# Editing an antibody Fv against KlcA

The target was the antirestriction protein KlcA from Escherichia coli.

Target sequence: MNTQDQPVTASLVAEAQRLDFLPTYFGPRLMMRGEALVYAWLRRLCERYNGAYWHYYTLSDGGFYLAPDLAERLEIEVDGNGFRGELSADAAGIVATLFALGQLAAEIAGTDAADALIDRYHFLRGFAAGHPEAAAIYRAID

Starting Fv, with its heavy (HC) and light (LC) chains each numbered sequentially: VH: QVQLVQSGAEVKKPGASVKVSCKAFGYTFTSYLIHWVRQAPGQGLEWVGWILPSSGVTNYAQKFQGRVTMTRDTSISTAYMELSRLRSDDTAVYYCARMIHTPQAFDIWGQGTMVTVSS VL: DIQMTQSPSSVSASVGDRVTIACRASESVLDNLNWYQQRPGKAPQLLIYAASTLQSGVPSRFSGSGSGTDFTLTINSLQPEDFATYYCQQAFDSDLTFGGGTKLEIK

Backbone model:
């Protein structure tokens, strides 16, 4: 039975399952690099960001993202497309994860692992369309 | 008291295998990667690989691929590293270490297990 | 593999001195660089992670800086317990690597 008209939902990964999440979505060989790239992208995009605890989220269609556990809105600046705006920590995490997935997939282009990361990218990008901050997210990643 | 306690020293001949254990206390064993790192006498630290205790998924340094096997027994919160076809340059102290992931670092180390390979 | 080069390999200093230890990666590790202290006969202990963040319980006289390929550990006002060997370690690549170590000795 096909998954059709069901909205894509995000589920917070429980503490006990966090380390199963990383090799599941990045693969064992890439989990260190993938996680590091997500954190590095937020540092690049948000000058005032200086670290946080991060939540992991699974998406019902097979996507995923990471987001910092921060209450304040984050000023995001994207040099390549000129975007500058404030995002919630959740939306900023989605943007950082999308940039990290794109970069990681490009670094390993032509492999089965790259194909999997490209799929995760598209699932997350599709999820972002239903997010309350969708317009800002799409402008940031344009 | 969070700690990792390793098995005792081993003396082996070239060509043999050794299996070192690492028992976790004071924390949820399945919630952290266990890494293995070795240190030859008077030398620096060398990463061997890791195991995810919940699933048993492993990742080995390319140098050790084909000679190392990492396993665990979650019922007794214990990780194992087995190194086969030993040679004299495998003489080292073998450490297990727990990895935290925000960010990635080894926050708790076992006391080390000396493995001596001599003919 | 990403090669980690530490300098100096050893340094002699006195209590109260300031010491700086360098670590260079053969390619960018972003800020995924850790520092460990190892006393003789003991396992390493985490000092600094993410290039500059002190582990809980580490005295403020320790600091880390750098990003990309060039990193520095600084110890201000050395204490007797600081005489040990120090290792940098990258946690970015799939194969983790350590620097060769810097032995800090009392003069």
């Amino acid at each position: 039975m096909n998954t059709q008209d069901q909205p894509v939902t995000a589920s917070l990964v429980a503490e006990a399952q966090r380390l199963d999440f990383l090799p599941t979505y990045f693969g064992p060989r890439l989990m260190m690099r993938g996680e590091a790239l997500v954190y590095a992208w937020l540092r690049r995009l948000c000058e005032r960001y200086n670290g946080a605890y991060w939540h992991y989220y699974t998406l019902s269609d097979g996507g995923f993202y990471l987001a910092p556990d921060l209450a304040e809105r984050l000023e995001i600046e994207v040099d390549g497309n000129g975007f500058r705006g404030e995002l919630s920590a959740d939306a900023a995490g989605i943007v950082a994860t999308l940039f990290a997935l794109g970069q990681l997939a490009a670094e390993i282009a032509g492999t089965d692992a790259a194909d999997a990361l490209i799929d995760r990218y598209h699932f997350l990008r599709g999820f972002a369309a239903g997010h309350p901050e969708a317009a800002a997210i799409y402008r940031a990643i344009d | 008291q969070v700690q990792l306690v390793q098995s005792g020293a081993e003396v082996k001949k070239p060509g043999a295998s050794v299996k070192v254990s690492c028992k976790a206390f004071g924390y949820t064993f399945t919630s952290y990667l266990i890494h293995w790192v070795r240190q030859a006498p008077g030398q620096g630290l060398e990463w061997v690989g890791w195991i995810l205790p919940s699933s048993g998924v492993t990742n080995y340094a390319q140098k050790f691929q084909g000679r190392v096997t990492m396993t665990r027994d979650t019922s007794i919160s214990t990780a194992y590293m087995e190194l086969s076809r030993l040679r004299s340059d495998d003489t080292a102290v073998y450490y297990c270490a727990r990895m935290i992931h925000t960010p990635q670092a080894f926050d708790i180390w076992g006391q080390g297990t000396m493995v001596t390979v001599s003919s | 593999d990403i090669q980690m080069t530490q300098s100096p390999s050893s340094v002699s200093a006195s209590v109260g001195d300031r010491v700086t230890i360098a670590c260079r990666a053969s390619e960018s590790v972003l800020d995924n660089l850790n520092w460990y202290q190892q006393r003789p006969g003991k396992a390493p202990q985490l000092l600094i992670y993410a290039a500059s963040t002190l582990q809980s319980g580490v005295p403020s006289r320790f600091s880390g800086s750098g990003s990309g390929t060039d990193f520095t550990l600084t110890i201000n006002s050395l204490q007797p317990e600081d005489f040990a060997t120090y290792y940098c370690q990258q946690a970015f690549d799939s194969d983790l690597t350590f620097g060769g170590g810097t032995k800090l000795e009392i003069k």

All structures and binding outcomes described here came from computation, and none from experiment.

## 1. HC Q104R

HC Q104, in CDR-H3, lay against target M32 and hydrogen-bonded to that residue's backbone and to target E35. Replacing it with arginine was predicted to improve binding, and this variant became the running best. Arginine kept both M32 interactions and formed a salt bridge with E35. Giving that carboxylate a positively charged partner probably helped, although contacts also shifted elsewhere.

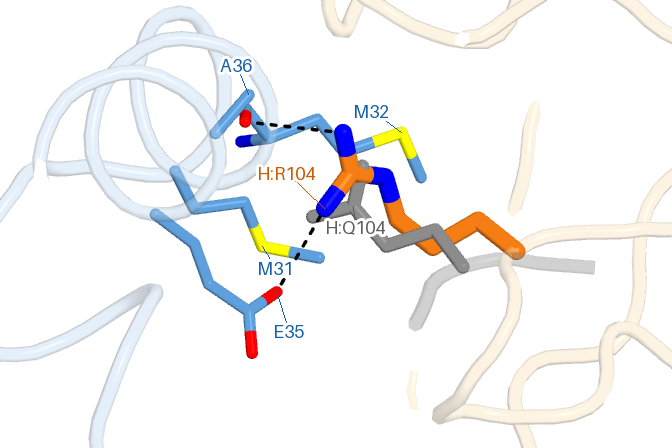
HC Q104R is shown beside target M31, M32, E35 and A36, with the old side chain gray, the new one orange and target residues blue. Here and below, any dashes link polar atoms that lie close in one sampled model; the description keeps to bonds found in a majority of the models.

## 2. LC N32M/S94E

LC N32 in CDR-L1 only grazed target A36, while LC S94 in CDR-L3 hydrogen-bonded to the target backbone at P28, R29, M31 and M32. Together, the edits were predicted to improve binding, and both were carried forward. The methionine settled against target A36 and Y39; the glutamate lay along target R29 to M32 and bonded to the backbone from M31 to R33. Added nonpolar contact may have helped, but this comparison alone could not separate the edits.

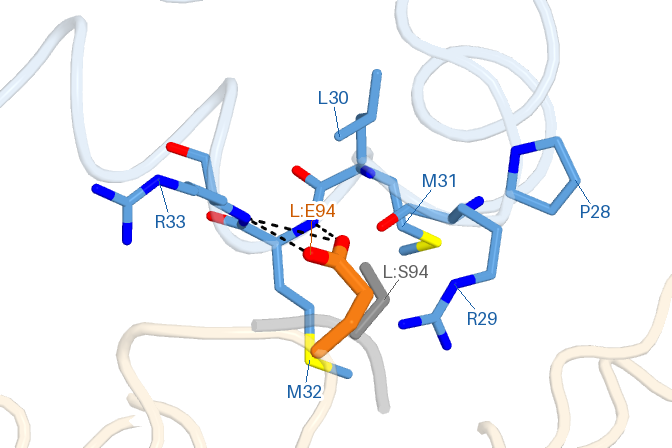
LC S94E is shown with target P28 through R33.

## 3. LC E27D

LC E27 in CDR-L1 formed a salt bridge with target R33. Shortening it to aspartate left predicted binding about the same, so the running best stood. Aspartate made no lasting contact, presumably for lack of reach, and the bridges from LC D31 and D93 also disappeared. These particular charge pairs therefore seemed to contribute little.

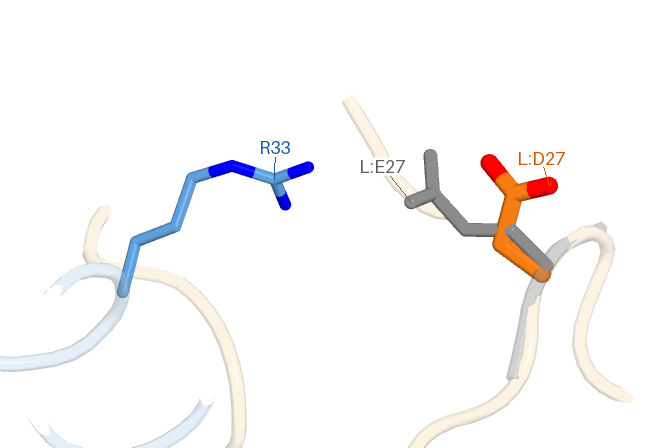
LC E27D is shown with target R33.

## 4. HC W50F/LC L30M

HC W50 in CDR-H2 rested on target P28 and M31, and LC L30 in CDR-L1 on target Y39 and A40. The pair of edits was predicted to impair binding slightly and was dropped. Phenylalanine kept M31 but lost P28, while methionine added target R43. The smaller ring may have covered its patch less well, though either edit could have been responsible.

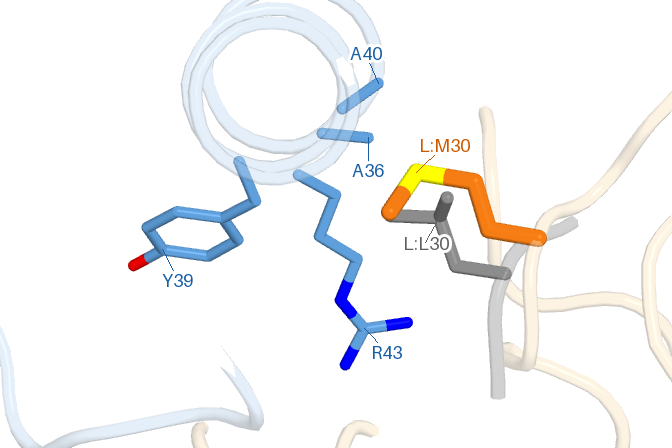
LC L30M appears with target A36, Y39, A40 and R43.

## 5. HC W50V

Here HC W50, the partner of target P28 and M31, was edited alone. Valine was predicted to impair binding greatly, and tryptophan stayed. The small side chain had no stable hold on the target, and HC H101 lost target L19 and L22. A broad ring was probably needed to reach and cover this nonpolar surface.

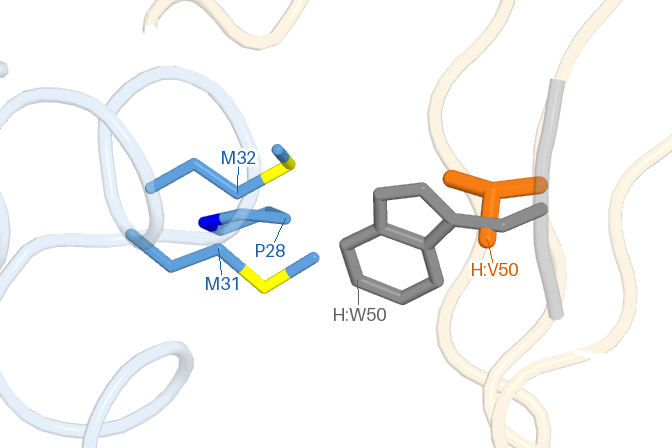
HC W50V appears with target P28, M31 and M32.

## 6. LC E94S

This edit restored serine in CDR-L3, where LC E94 had contacted target R29 through R33. The reversal was predicted to improve binding and gave a new running best. Serine hydrogen-bonded to the backbone of target R29 and R33; a small hydroxyl plausibly fitted there without the cost of stripping water from a carboxylate. This design differed from variant 1 only by LC N32M, which pointed to the methionine as the source of the gain in variant 2.

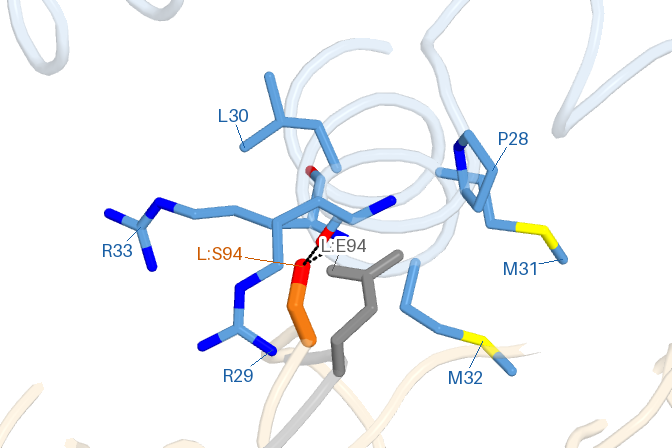
LC E94S is drawn with target P28 through R33.

## 7. HC Y32A/HC L33I/LC E27Y

In CDR-H1, HC Y32 brushed target L19, and HC L33 brushed target L19, M31 and M32; LC E27 paired with target R33. This variant was predicted to impair binding severely and was set aside. Alanine still only skimmed L19, isoleucine pressed against it, and tyrosine traded the salt bridge for a hydrogen bond to target E107. HC H101 again lost target L19 and L22, suggesting disturbed packing between loops, but no single edit could be blamed.

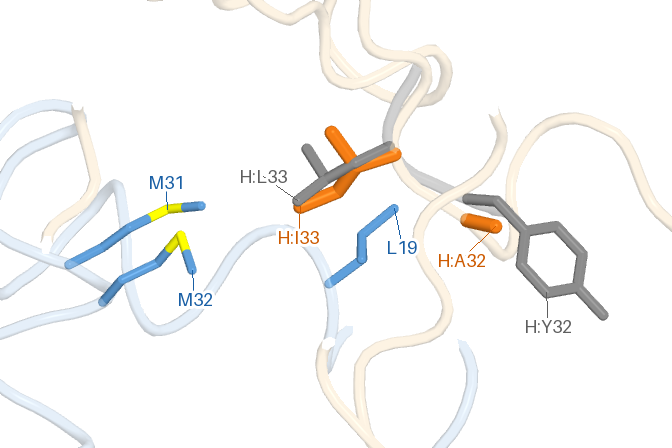
HC Y32A/L33I is drawn with target L19, M31 and M32.

## 8. HC W50I/LC F92Y

In the running best, HC W50 covered target P28, M31 and M32, and LC F92 in CDR-L3 covered target A36, L37 and A40. Changing both was predicted to impair binding greatly, so neither edit was kept. Isoleucine scarcely reached M31, whereas tyrosine lay against target R33, A36 and L37, with a backbone-to-backbone hydrogen bond to R33. Given variant 5, losing tryptophan was the likelier cause, though the tyrosine was not tested alone.

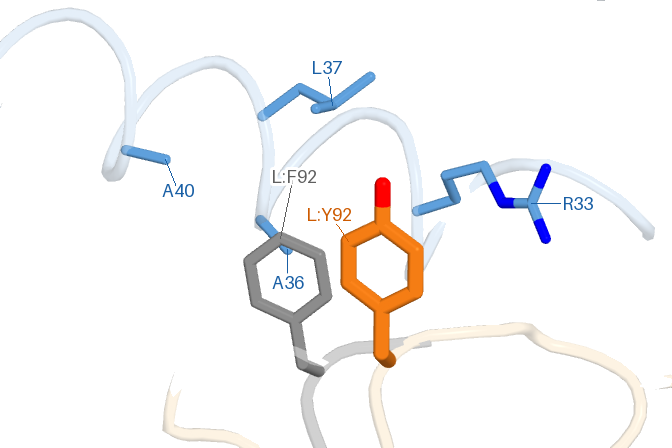
LC F92Y is shown with target R33, A36, L37 and A40.

## 9. HC A105M

HC A105 in CDR-H3 had no consistent contact with the target. With methionine there, predicted binding was essentially unchanged, and alanine was retained. The longer side chain also found no partner on KlcA, which probably explained its lack of effect.

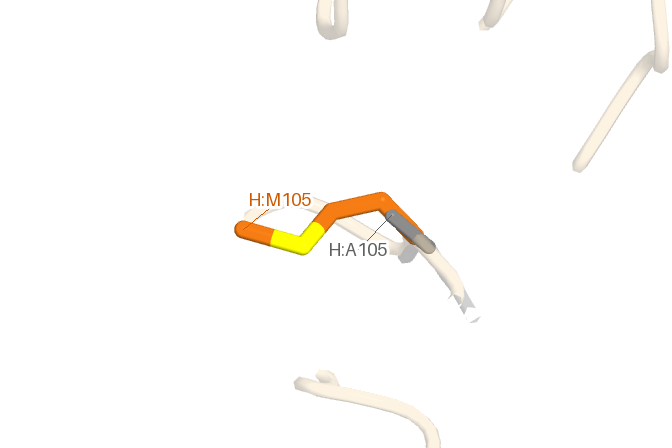
HC A105M is shown with no target residue near enough to draw.

## 10. HC L52A

HC L52 in CDR-H2 sat against target L19 and D20. Trimming it to alanine was predicted to impair binding sharply, and the edit was discarded. Alanine retained only L19, while HC W50 lost target M32 and HC H101 lost target L19 and L22. Leucine's size and shape may have helped seat the neighboring side chains.

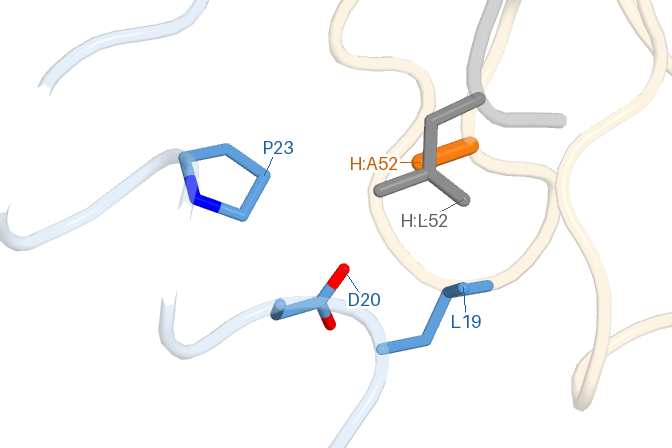
HC L52A appears with target L19, D20 and P23.

## 11. LC D31E

LC D31 in CDR-L1 made a salt bridge with target R43. Glutamate, one methylene longer, was predicted to impair binding slightly, leaving the running best in place. The bridge survived, but LC L30 lost its contact with R43. The extra length perhaps made the same charge pair a poorer geometric fit.

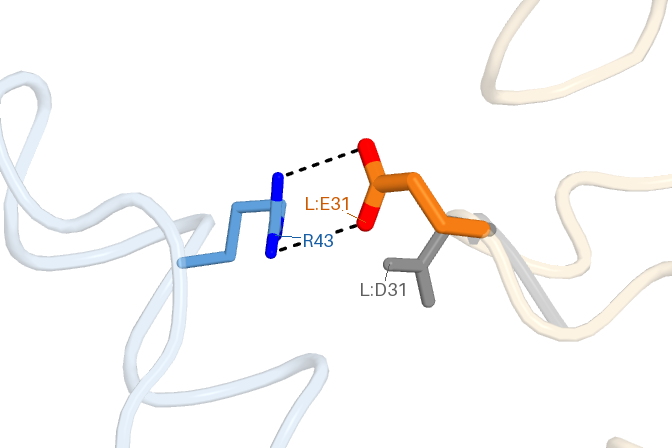
LC D31E appears with target R43.

## 12. HC L52R

Arginine replaced HC L52, the leucine touching target L19 and D20. It was predicted to impair binding greatly and was not adopted. The modelled pose was too uncertain for contacts to explain the result. Alongside the alanine variant, it suggested that this position suited a medium-sized nonpolar side chain, despite the nearby acid on the target.

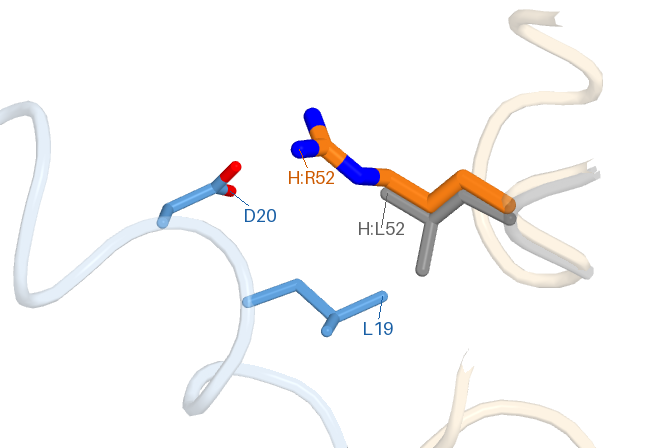
HC L52R is shown with target L19 and D20, with the old binder superimposed on the new pose.

## 13. HC N59H/R104L

HC N59 in CDR-H2 touched and hydrogen-bonded to target R29, while HC R104 engaged target M32 and E35. The double edit was predicted to impair binding severely, and the running best held. Histidine still touched R29 and leucine touched E35, but the salt bridge and both hydrogen bonds were gone. Losing these polar interactions was a likely cause, with each edit's share unresolved.

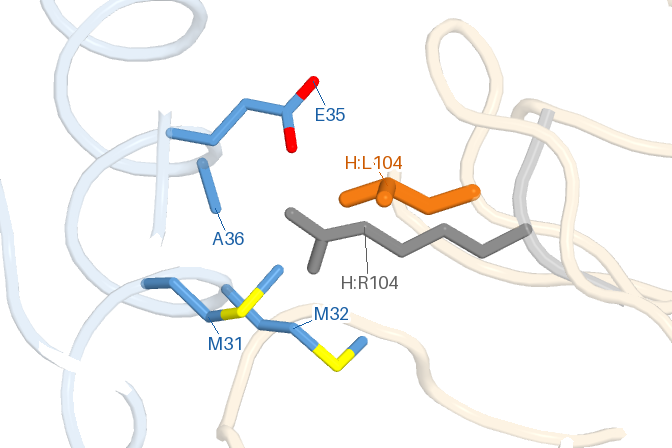
HC R104L is drawn with target M31, M32, E35 and A36.

## 14. HC L33F/HC F106L/LC M32Y

HC L33 lightly touched target L19, M31 and M32, HC F106 in CDR-H3 had no regular target contact, and LC M32 rested on target A36. The combination was predicted to improve binding, and all three edits were kept. HC F33 packed against L19 and M31, HC L106 stayed off the target, and LC Y32 retained A36. Fuller coverage of the nonpolar patch was a plausible reason, but none of the edits was isolated.

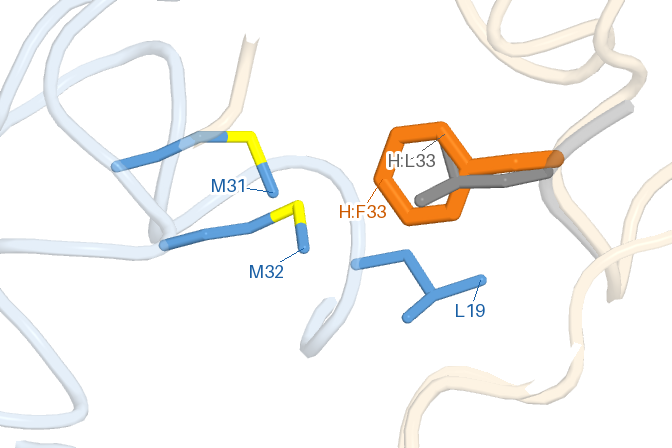
HC L33F is drawn with target L19, M31 and M32.

## What the predictions favored

Variant 14 was the overall best. Carrying HC L33F/Q104R/F106L and LC N32Y, it was predicted to improve binding greatly over the starting design, and its interface was modelled with confidence.

Final sequence: VH: QVQLVQSGAEVKKPGASVKVSCKAFGYTFTSYFIHWVRQAPGQGLEWVGWILPSSGVTNYAQKFQGRVTMTRDTSISTAYMELSRLRSDDTAVYYCARMIHTPRALDIWGQGTMVTVSS VL: DIQMTQSPSSVSASVGDRVTIACRASESVLDYLNWYQQRPGKAPQLLIYAASTLQSGVPSRFSGSGSGTDFTLTINSLQPEDFATYYCQQAFDSDLTFGGGTKLEIK

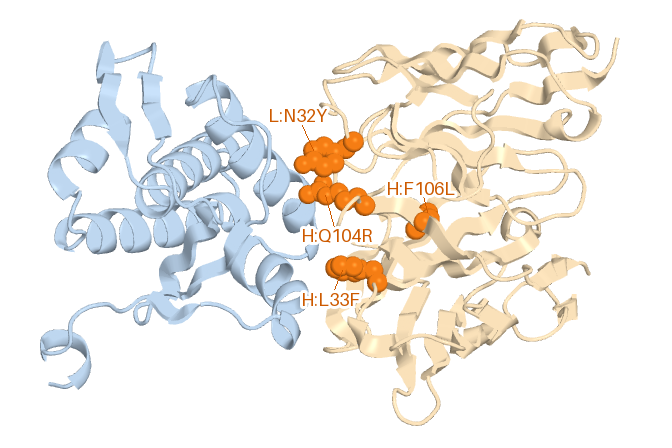
The whole final complex is shown with the target pale blue, the binder pale orange and side chains that differ from the start as orange spheres.

The predictions favored close nonpolar packing over target L19, P28 and M31, with tryptophan at HC 50 and leucine at HC 52. Phenylalanine at HC 33 joined this patch, though its support came only from a combined edit. HC H101 was never edited, but its contact with target L19 vanished in many poorer variants. Beside this patch, arginine was favored at HC 104, pairing with target E35 and bonding to the backbone of target M32.

On the light chain, the predictions preferred serine to glutamate at LC 94, against the target backbone, and a bulky residue such as methionine or tyrosine at LC 32, over target A36. LC F92 covered target R33, A36 and L37, while LC E27 and D93 paired with target R33 and LC D95 with target R29, although the R33 bridges appeared dispensable.

The predictions argued most clearly against shrinking HC 50 to a small aliphatic residue, making HC 52 tiny or positively charged, and removing the polar bonds of HC 59 and 104 together.